A protein surface that mixes nonpolar side chains with lysines and hydroxyl groups poses a chemical problem: a binder must shield the nonpolar atoms from water while leaving the polar ones either solvated or paired. The site considered here is such a surface, formed by helices and loops of a PapB family adhesin biosynthesis transcription regulator from Enterobacteriaceae.

Target sequence: MSTFPYPRNNFNTELSQLCMNGEHFSLLIEISPIRSKKTIMALKEYLVDGYSKQESCERNNVSISYFCLCLKKLNYTHSIVSALKYFYRE

Starting minibinder, 81 residues: GEDENETPAEAWAGLEPNQTNAQLLAGLERSQRAERRALRRLIDALGGSPELERLYDAFVEAQREFLADVEEEFAEDDAAQ

A model of the two together, with the target as the first chain:
């Protein structure tokens, strides 16, 4: 099966806590469908501020299942943006 | 059905932090259906092409993998109760 620029889908790879700053996070959130303030704060605390998933969820009163679903959605969003980047290469 | 005009963002907004894992999975599937409709409309608006059809197929496969991954995590979560 010939594939347009996507190698194997890597959307299962979680975004790393060590590789994101606040501006990057804000842009990903803006292009994602995630809008819950509690959830956005929990995701930011995990990805940007370095809290654990458990701590971020407890601090913001978000269930771990919902948090993980939203984190996977952000990872998916990032994967699509990364694939689109191919079309803007010089 | 009544969901055909629902956007991906509208479908995602129906997911709430206090829902059960079953409700979250159903909402996720609903969101994924809205995403497929939106992508199909975009591809059709661009005139279609074999490359865009392959992008569509890769997107659908990515959605299936995403759903399966969430199902696995939710099953682990339920078992830990």
């Amino acid at each position: 099966m010939s594939t347009f620029p996507y190698p194997r889908n890597n959307f299962n790879t979680e975004l790393s806590q060590l590789c994101m700053n606040g501006e990057h996070f804000s842009l990903l959130i803006e292009i994602s469908p995630i809008r819950s303030k509690k959830t956005i704060m929990a995701l930011k605390e995990y990805l940007v501020d370095g809290y654990s998933k458990q701590e971020s969820c407890e601090r913001n009163n978000v269930s771990i299942s919902y948090f993980c679903l939203c984190l996977k959605k952000l990872n998916y969003t990032h994967s699509i943006v990364s694939a689109l980047k191919y079309f803007y290469r010089e | 059905g009544e969901d055909e005009n629902e956007t991906p963002a509208e479908a995602w907004a129906g997911l709430e932090p206090n829902q059960t894992n079953a409700q979250l999975l159903a909402g996720l599937e609903r969101s994924q259906r809205a995403e497929r409709r939106a992508l199909r409309r975009l591809i059709d608006a661009l005139g279609g092409s074999p490359e865009l059809e392959r992008l569509y197929d890769a997107f659908v496969e990515a959605q299936r993998e995403f759903l399966a991954d969430v199902e696995e995590e939710f099953a682990e979560d339920d078992a830990a109760q």

Every statement about binding here is inferred from computed structures, with nothing measured. Each mutant is compared with the parent, the best design up to that point, and all mutations are in the binder.

The mutation L24F lowers predicted affinity. In the parent, L24 projects from the binder's second helix against target S65, Y66 and L69. The mutant cannot be placed reliably on the target, but a plausible inference is that a rigid phenyl ring fits poorly into a space that suits the smaller, branched leucine.

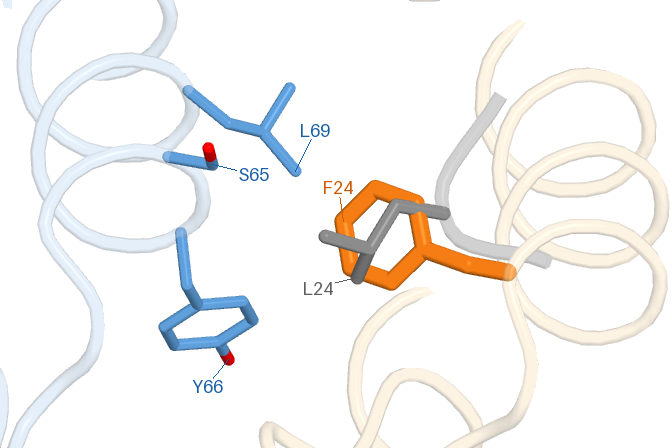
L24F is shown with the old side chain in gray, the new one in orange, and target S65, Y66 and L69 in blue. Each close-up shows one of several predicted models, with close polar atoms joined by dashes; only those that persist from model to model count as bonds in the text.

With W12E, the modelled interface deteriorates. W12, in the binder's first helix, spreads its indole across target P33, I34, L69, C70 and K73. Glutamate could in principle pair with the lysine, but no dependable binding geometry emerges. It probably costs too much to put a charge on this largely nonpolar patch.

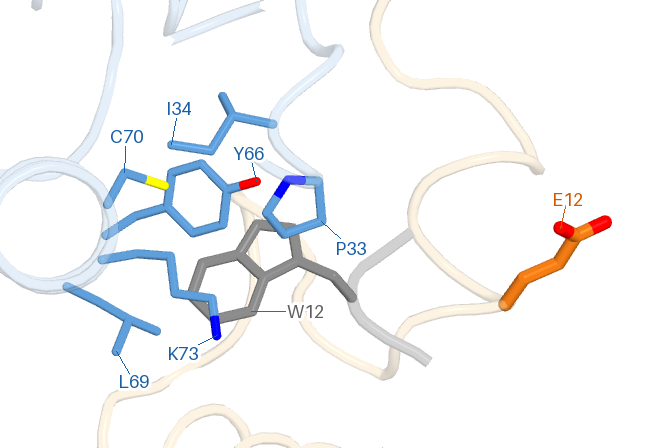
W12E is overlaid on the parent's pose beside target P33, I34, L69, C70 and K73.

Predicted affinity also falls for W12D. Aspartate carries the same charge as glutamate on a shorter side chain, leaving even less hydrocarbon to replace the indole. Its contacts are uncertain, and the parent keeps W12.

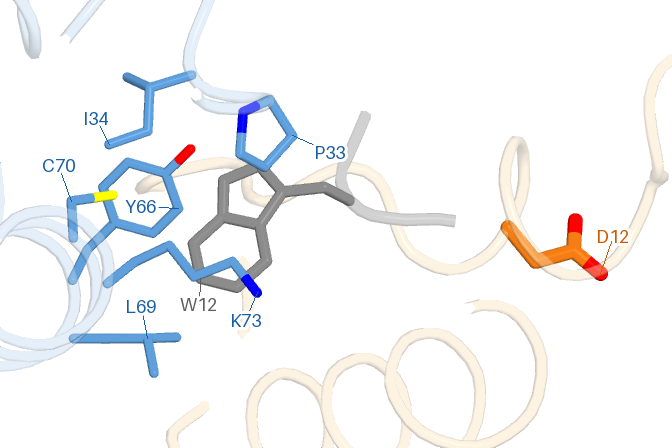
W12D is overlaid on the parent's pose near target P33, I34, L69, C70 and K73.

In the third helix, E65Y leaves predicted affinity about the same. The parent's glutamate only grazes target F11, whereas tyrosine lies against target R8 and hydrogen bonds to it. Binder A58 also meets target Y6. These added contacts bring no clear benefit, and the mutation is not retained.

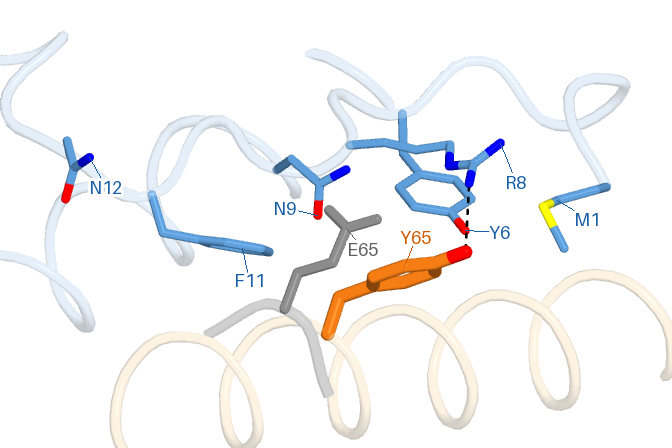
E65Y appears with target Y6, R8, F11 and their neighbours.

The mutant E65M likewise matches the parent in predicted affinity. Methionine makes only glancing contact with target R8, while binder F66 and E73 lose their packing against target Y76 and K72, respectively. Acidic, aromatic and aliphatic side chains fare alike at binder position 65, which suggests that it is tolerant.

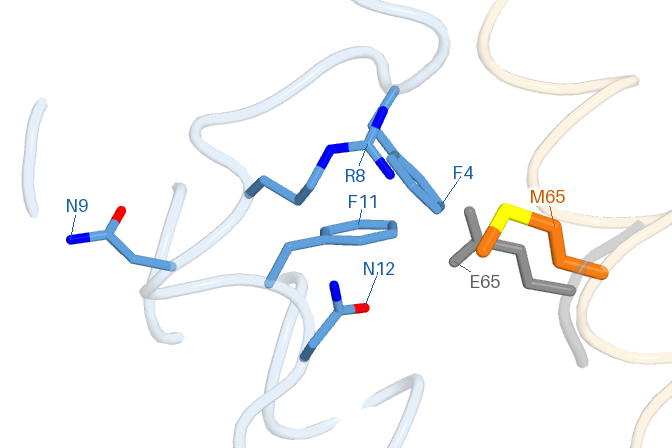
E65M appears with target F4, R8, N9, F11 and N12.

Predicted affinity decreases with E35W. From the second helix, the parent's E35 forms a salt bridge with target K73. Tryptophan removes the negative charge and adds considerable bulk. Either change could be responsible, since the mutant's placement is too uncertain to distinguish them.

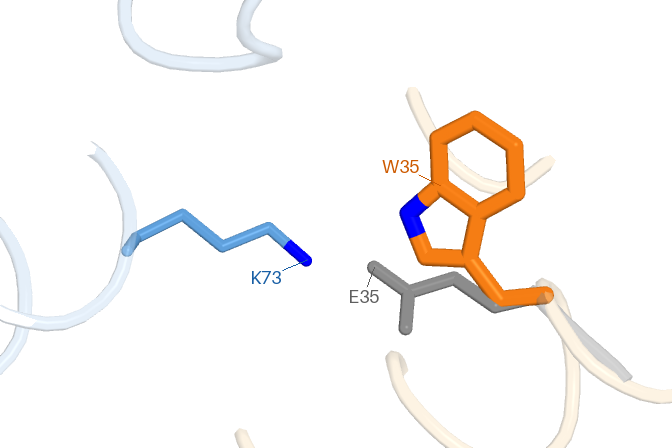
E35W is superimposed on the parent's pose next to target K73.

The third-helix mutation D69Y causes the modelled interface to deteriorate. Binder D69 only brushes target N12 and K72, and the tyrosine mutant has no well-defined pose, so the contacts do not explain the loss. A carboxylate near lysine may contribute electrostatic attraction even without close packing.

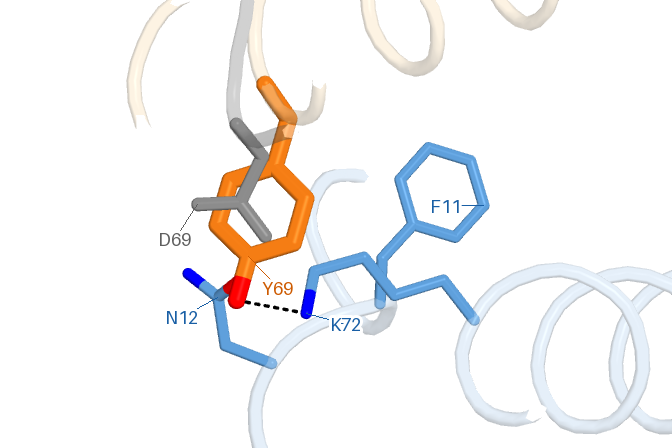
D69Y is shown with target F11, N12 and K72.

For L15Y, predicted affinity falls. L15 sits in the loop after the binder's first helix, in light contact with target Y66 and L69. Where the tyrosine would lie is unclear, but light contact need not mean that there is room for a larger ring.

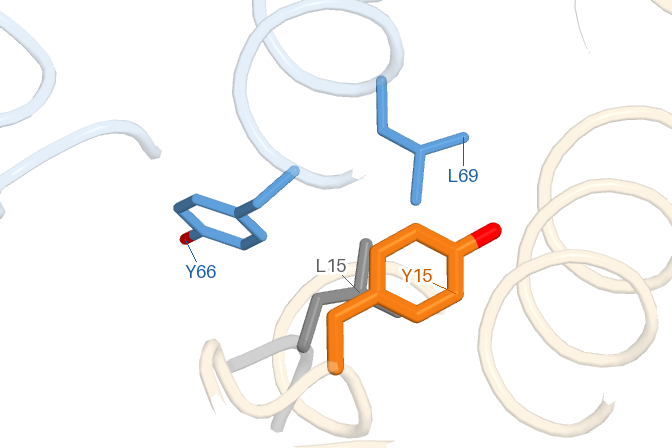
L15Y is shown beside target Y66 and L69.

The neighbouring mutation E16F also decreases predicted affinity. The parent's glutamate scarcely reaches target Y66, and the mutant gives no trustworthy picture of new packing. Its effect may be on the conformation or solvation of the loop, although the contacts leave the cause open.

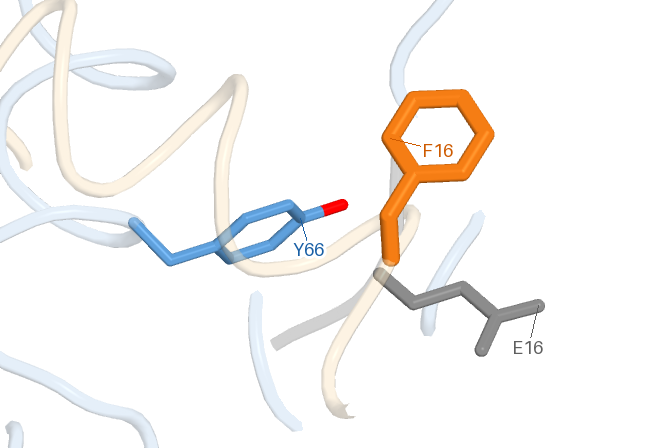
E16F is superimposed on the parent's pose beside target Y66.

The modelled interface deteriorates with W12I. Isoleucine preserves nonpolar character, yet no reliable arrangement replaces the indole's reach from target P33 and I34 to L69, C70 and K73. Taken with the acidic substitutions, this suggests that binder position 12 needs breadth and shape as well as hydrophobicity.

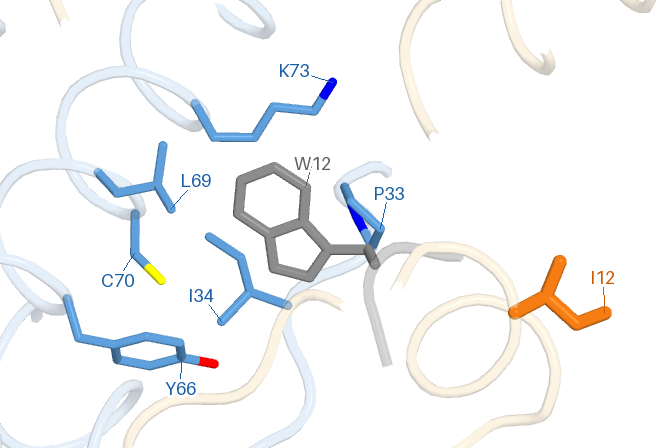
W12I is overlaid on the parent's pose among target P33, I34, L69, C70 and K73.

Predicted affinity is little changed by P17I. In the parent's loop, P17 rests on target Y66 and makes a backbone hydrogen bond to target S63. The isoleucine mutant cannot be positioned with confidence, so it is unknown whether those interactions survive.

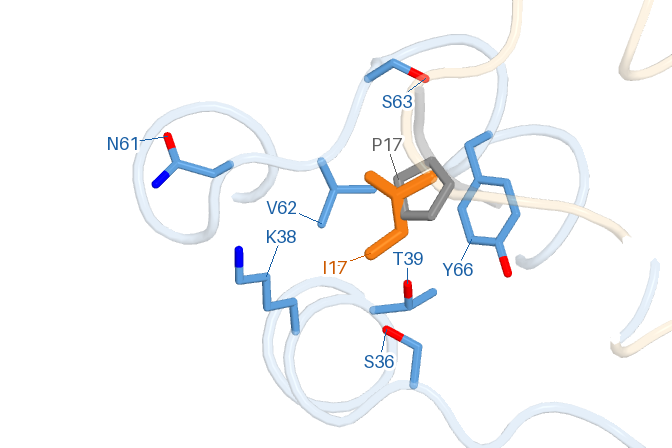
P17I appears with target K38, V62, S63, Y66 and nearby residues.

With P17E, predicted affinity again holds steady. Glutamate keeps contact with target Y66, adds packing against target V62 and forms a salt bridge with target K38, while binder A58 reaches target Y6. The hydrogen bond to target S63 is no longer seen. Gains and losses may balance, and proline stays.

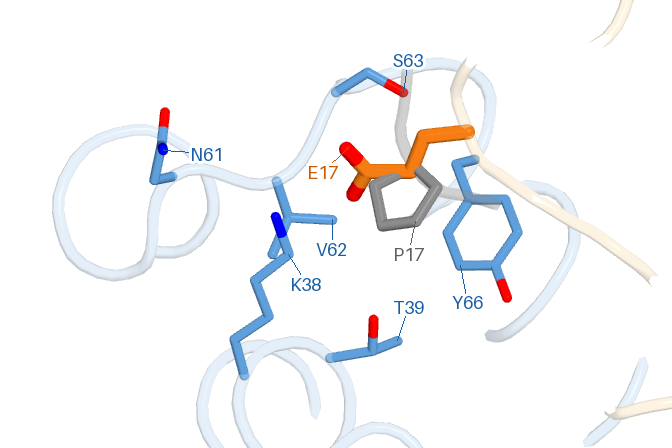
P17E appears with target K38, V62, S63, Y66 and nearby residues.

The mutation S31Y raises predicted affinity. Serine at this second-helix position makes no persistent contact with the target. Tyrosine is long enough to lie against target P33 and K73 and to hydrogen bond with that lysine. The combination of a nonpolar ring and a polar tip probably suits lysine, which is itself a hydrocarbon chain with a charged end. Binder E73 loses its packing against target K72, but the mutant becomes the new parent.

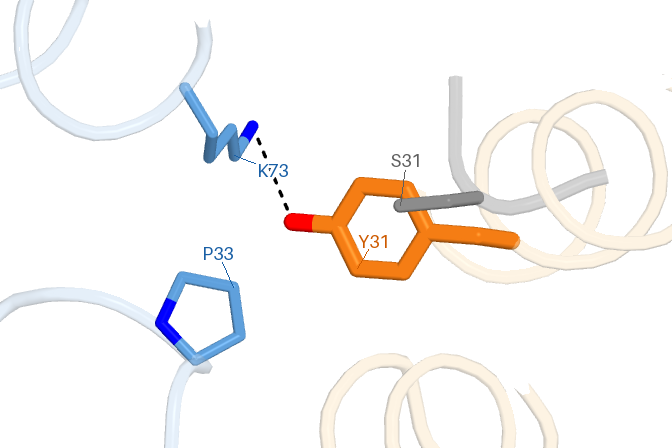
S31Y is shown with target P33 and K73.

On this background, F66W decreases predicted affinity. The parent's F66, in the third helix, nestles among target F11, L69, K72, K73 and Y76. The tryptophan mutant has no dependable pose. With so many neighbours around the phenyl ring, the larger indole probably lacks room.

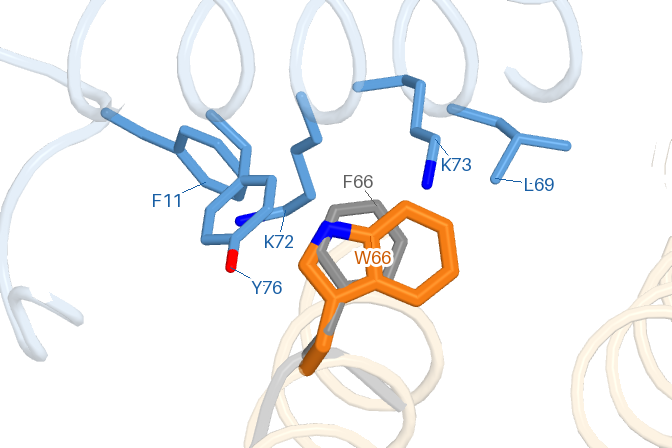
F66W is shown among target F11, L69, K72, K73 and Y76.

Predicted affinity rises sharply with E73T. The parent's glutamate, in the third helix, forms a salt bridge with target K72. Threonine instead hydrogen bonds to that lysine and packs against it, and binder L15 now settles against target L69. An exposed salt bridge competes with water and restrains flexible side chains, so a compact residue offering both a hydroxyl and a methyl group may be the better partner. E73T joins S31Y in the parent.

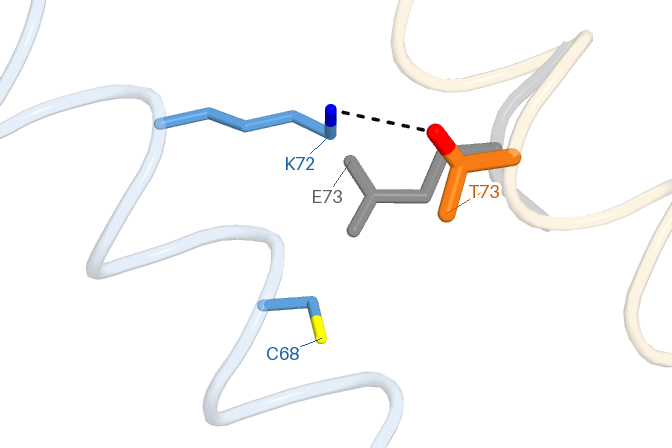
E73T is shown beside target C68 and K72.

With D77I, the modelled interface improves. Binder D77, toward the end of the third helix, hydrogen bonds to target S65 in the starting design but only skims it in the current parent. Isoleucine fits against target I64, S65 and C68. The gain probably comes from exchanging an underused charge for a side chain that covers nonpolar surface, and D77I is carried forward.

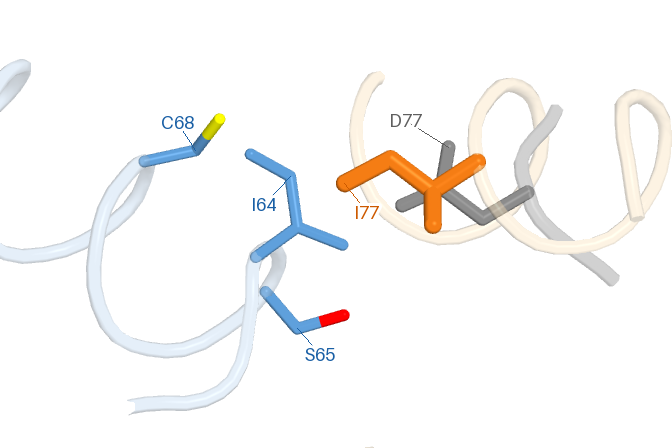
D77I is shown with target I64, S65 and C68.

The loop mutation N18M makes no appreciable difference to predicted affinity. Asparagine has marginal contact with target K38, N61, V62 and S63, and methionine has no consistent partner. Nearby, binder W12 gains a hydrogen bond to target Y66 and packing against target C70, binder L15 shifts from target L69 to Y66, and binder P17 loses its packing against target K38 and V62. These rearrangements appear to cancel, and the parent is unchanged.

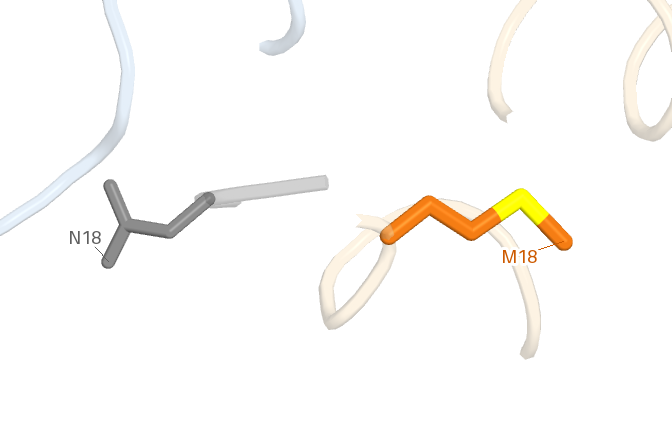
N18M is shown with the parent laid onto the mutant's pose and no target residue close enough to draw.

Tested in the current parent, P17E leaves predicted affinity essentially level. Proline here contacts target K38, V62 and Y66, with backbone hydrogen bonding to target S63. Glutamate trades the contact with target K38 for a hydrogen bond to target S36 and preserves the rest. Backbone interactions do not require a particular side chain, which may contribute to the tolerance here. The mutation is not kept.

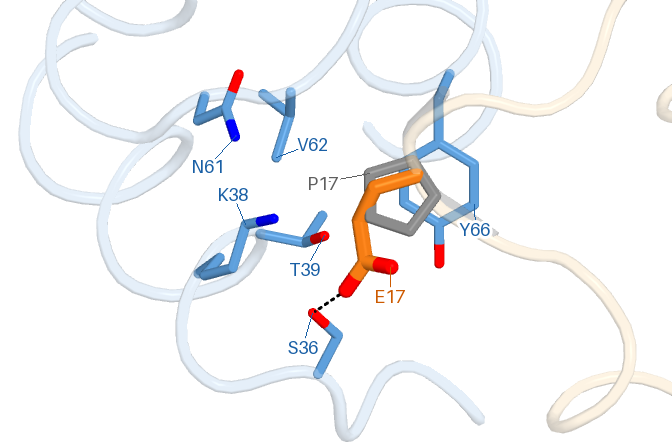
P17E is shown with target S36, K38, V62, Y66 and their neighbours.

Predicted affinity is also about the same for E61Y. The third-helix glutamate just reaches target R8, while tyrosine finds no lasting contact. Binder F74 gains packing against target L69, but without a net advantage, so the parent retains E61.

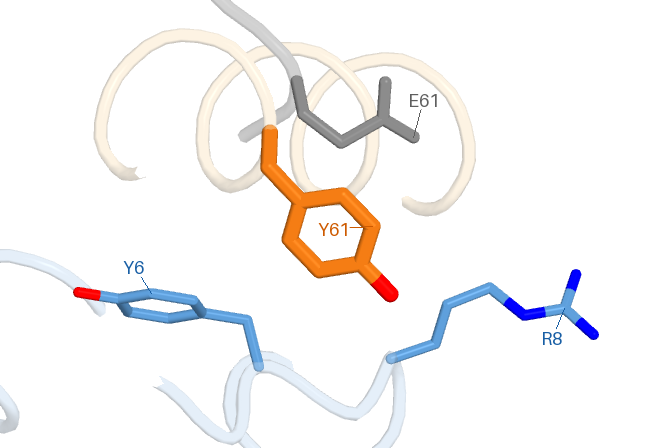
E61Y is shown near target Y6 and R8.

The best design overall is S31Y+E73T+D77I, which has a confidently modelled interface and a predicted affinity far above that of the starting design.

Final sequence: GEDENETPAEAWAGLEPNQTNAQLLAGLERYQRAERRALRRLIDALGGSPELERLYDAFVEAQREFLADVEETFAEIDAAQ

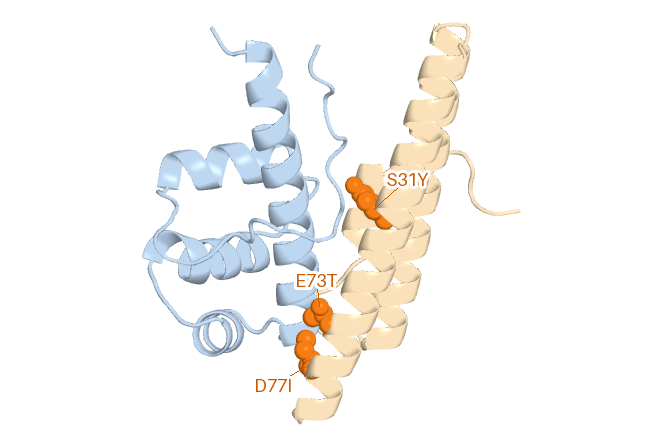
The final complex is shown with the target in pale blue, the binder in pale orange, and the side chains introduced by S31Y+E73T+D77I as orange spheres.

For this target, the predictions favor a closely fitted nonpolar core. Binder L15, L24, L28, F66 and V70 gather around target L69, while the broad indole of binder W12 covers target P33 and I34. They disfavor smaller or acidic replacements for W12, as well as bulkier aromatic residues at binder positions 15, 24 and 66.

Around that core, the predictions favor a suitable partner for each lysine. Target K73 takes an acid at binder position 35 and a hydrogen-bonding aromatic ring at 31. Target K72 takes an acid at binder position 69, which forms a salt bridge in the final design, and a compact threonine at 73. A branched nonpolar residue at binder position 77 extends the interface over target I64 and C68, while binder N21 and the backbone at position 17 satisfy target S65 and S63, respectively. Binder positions 17, 18, 61 and 65 accept the substitutions tried without predicted gain, whereas replacing the acids at 16, 35 or 69 with aromatic residues is best avoided.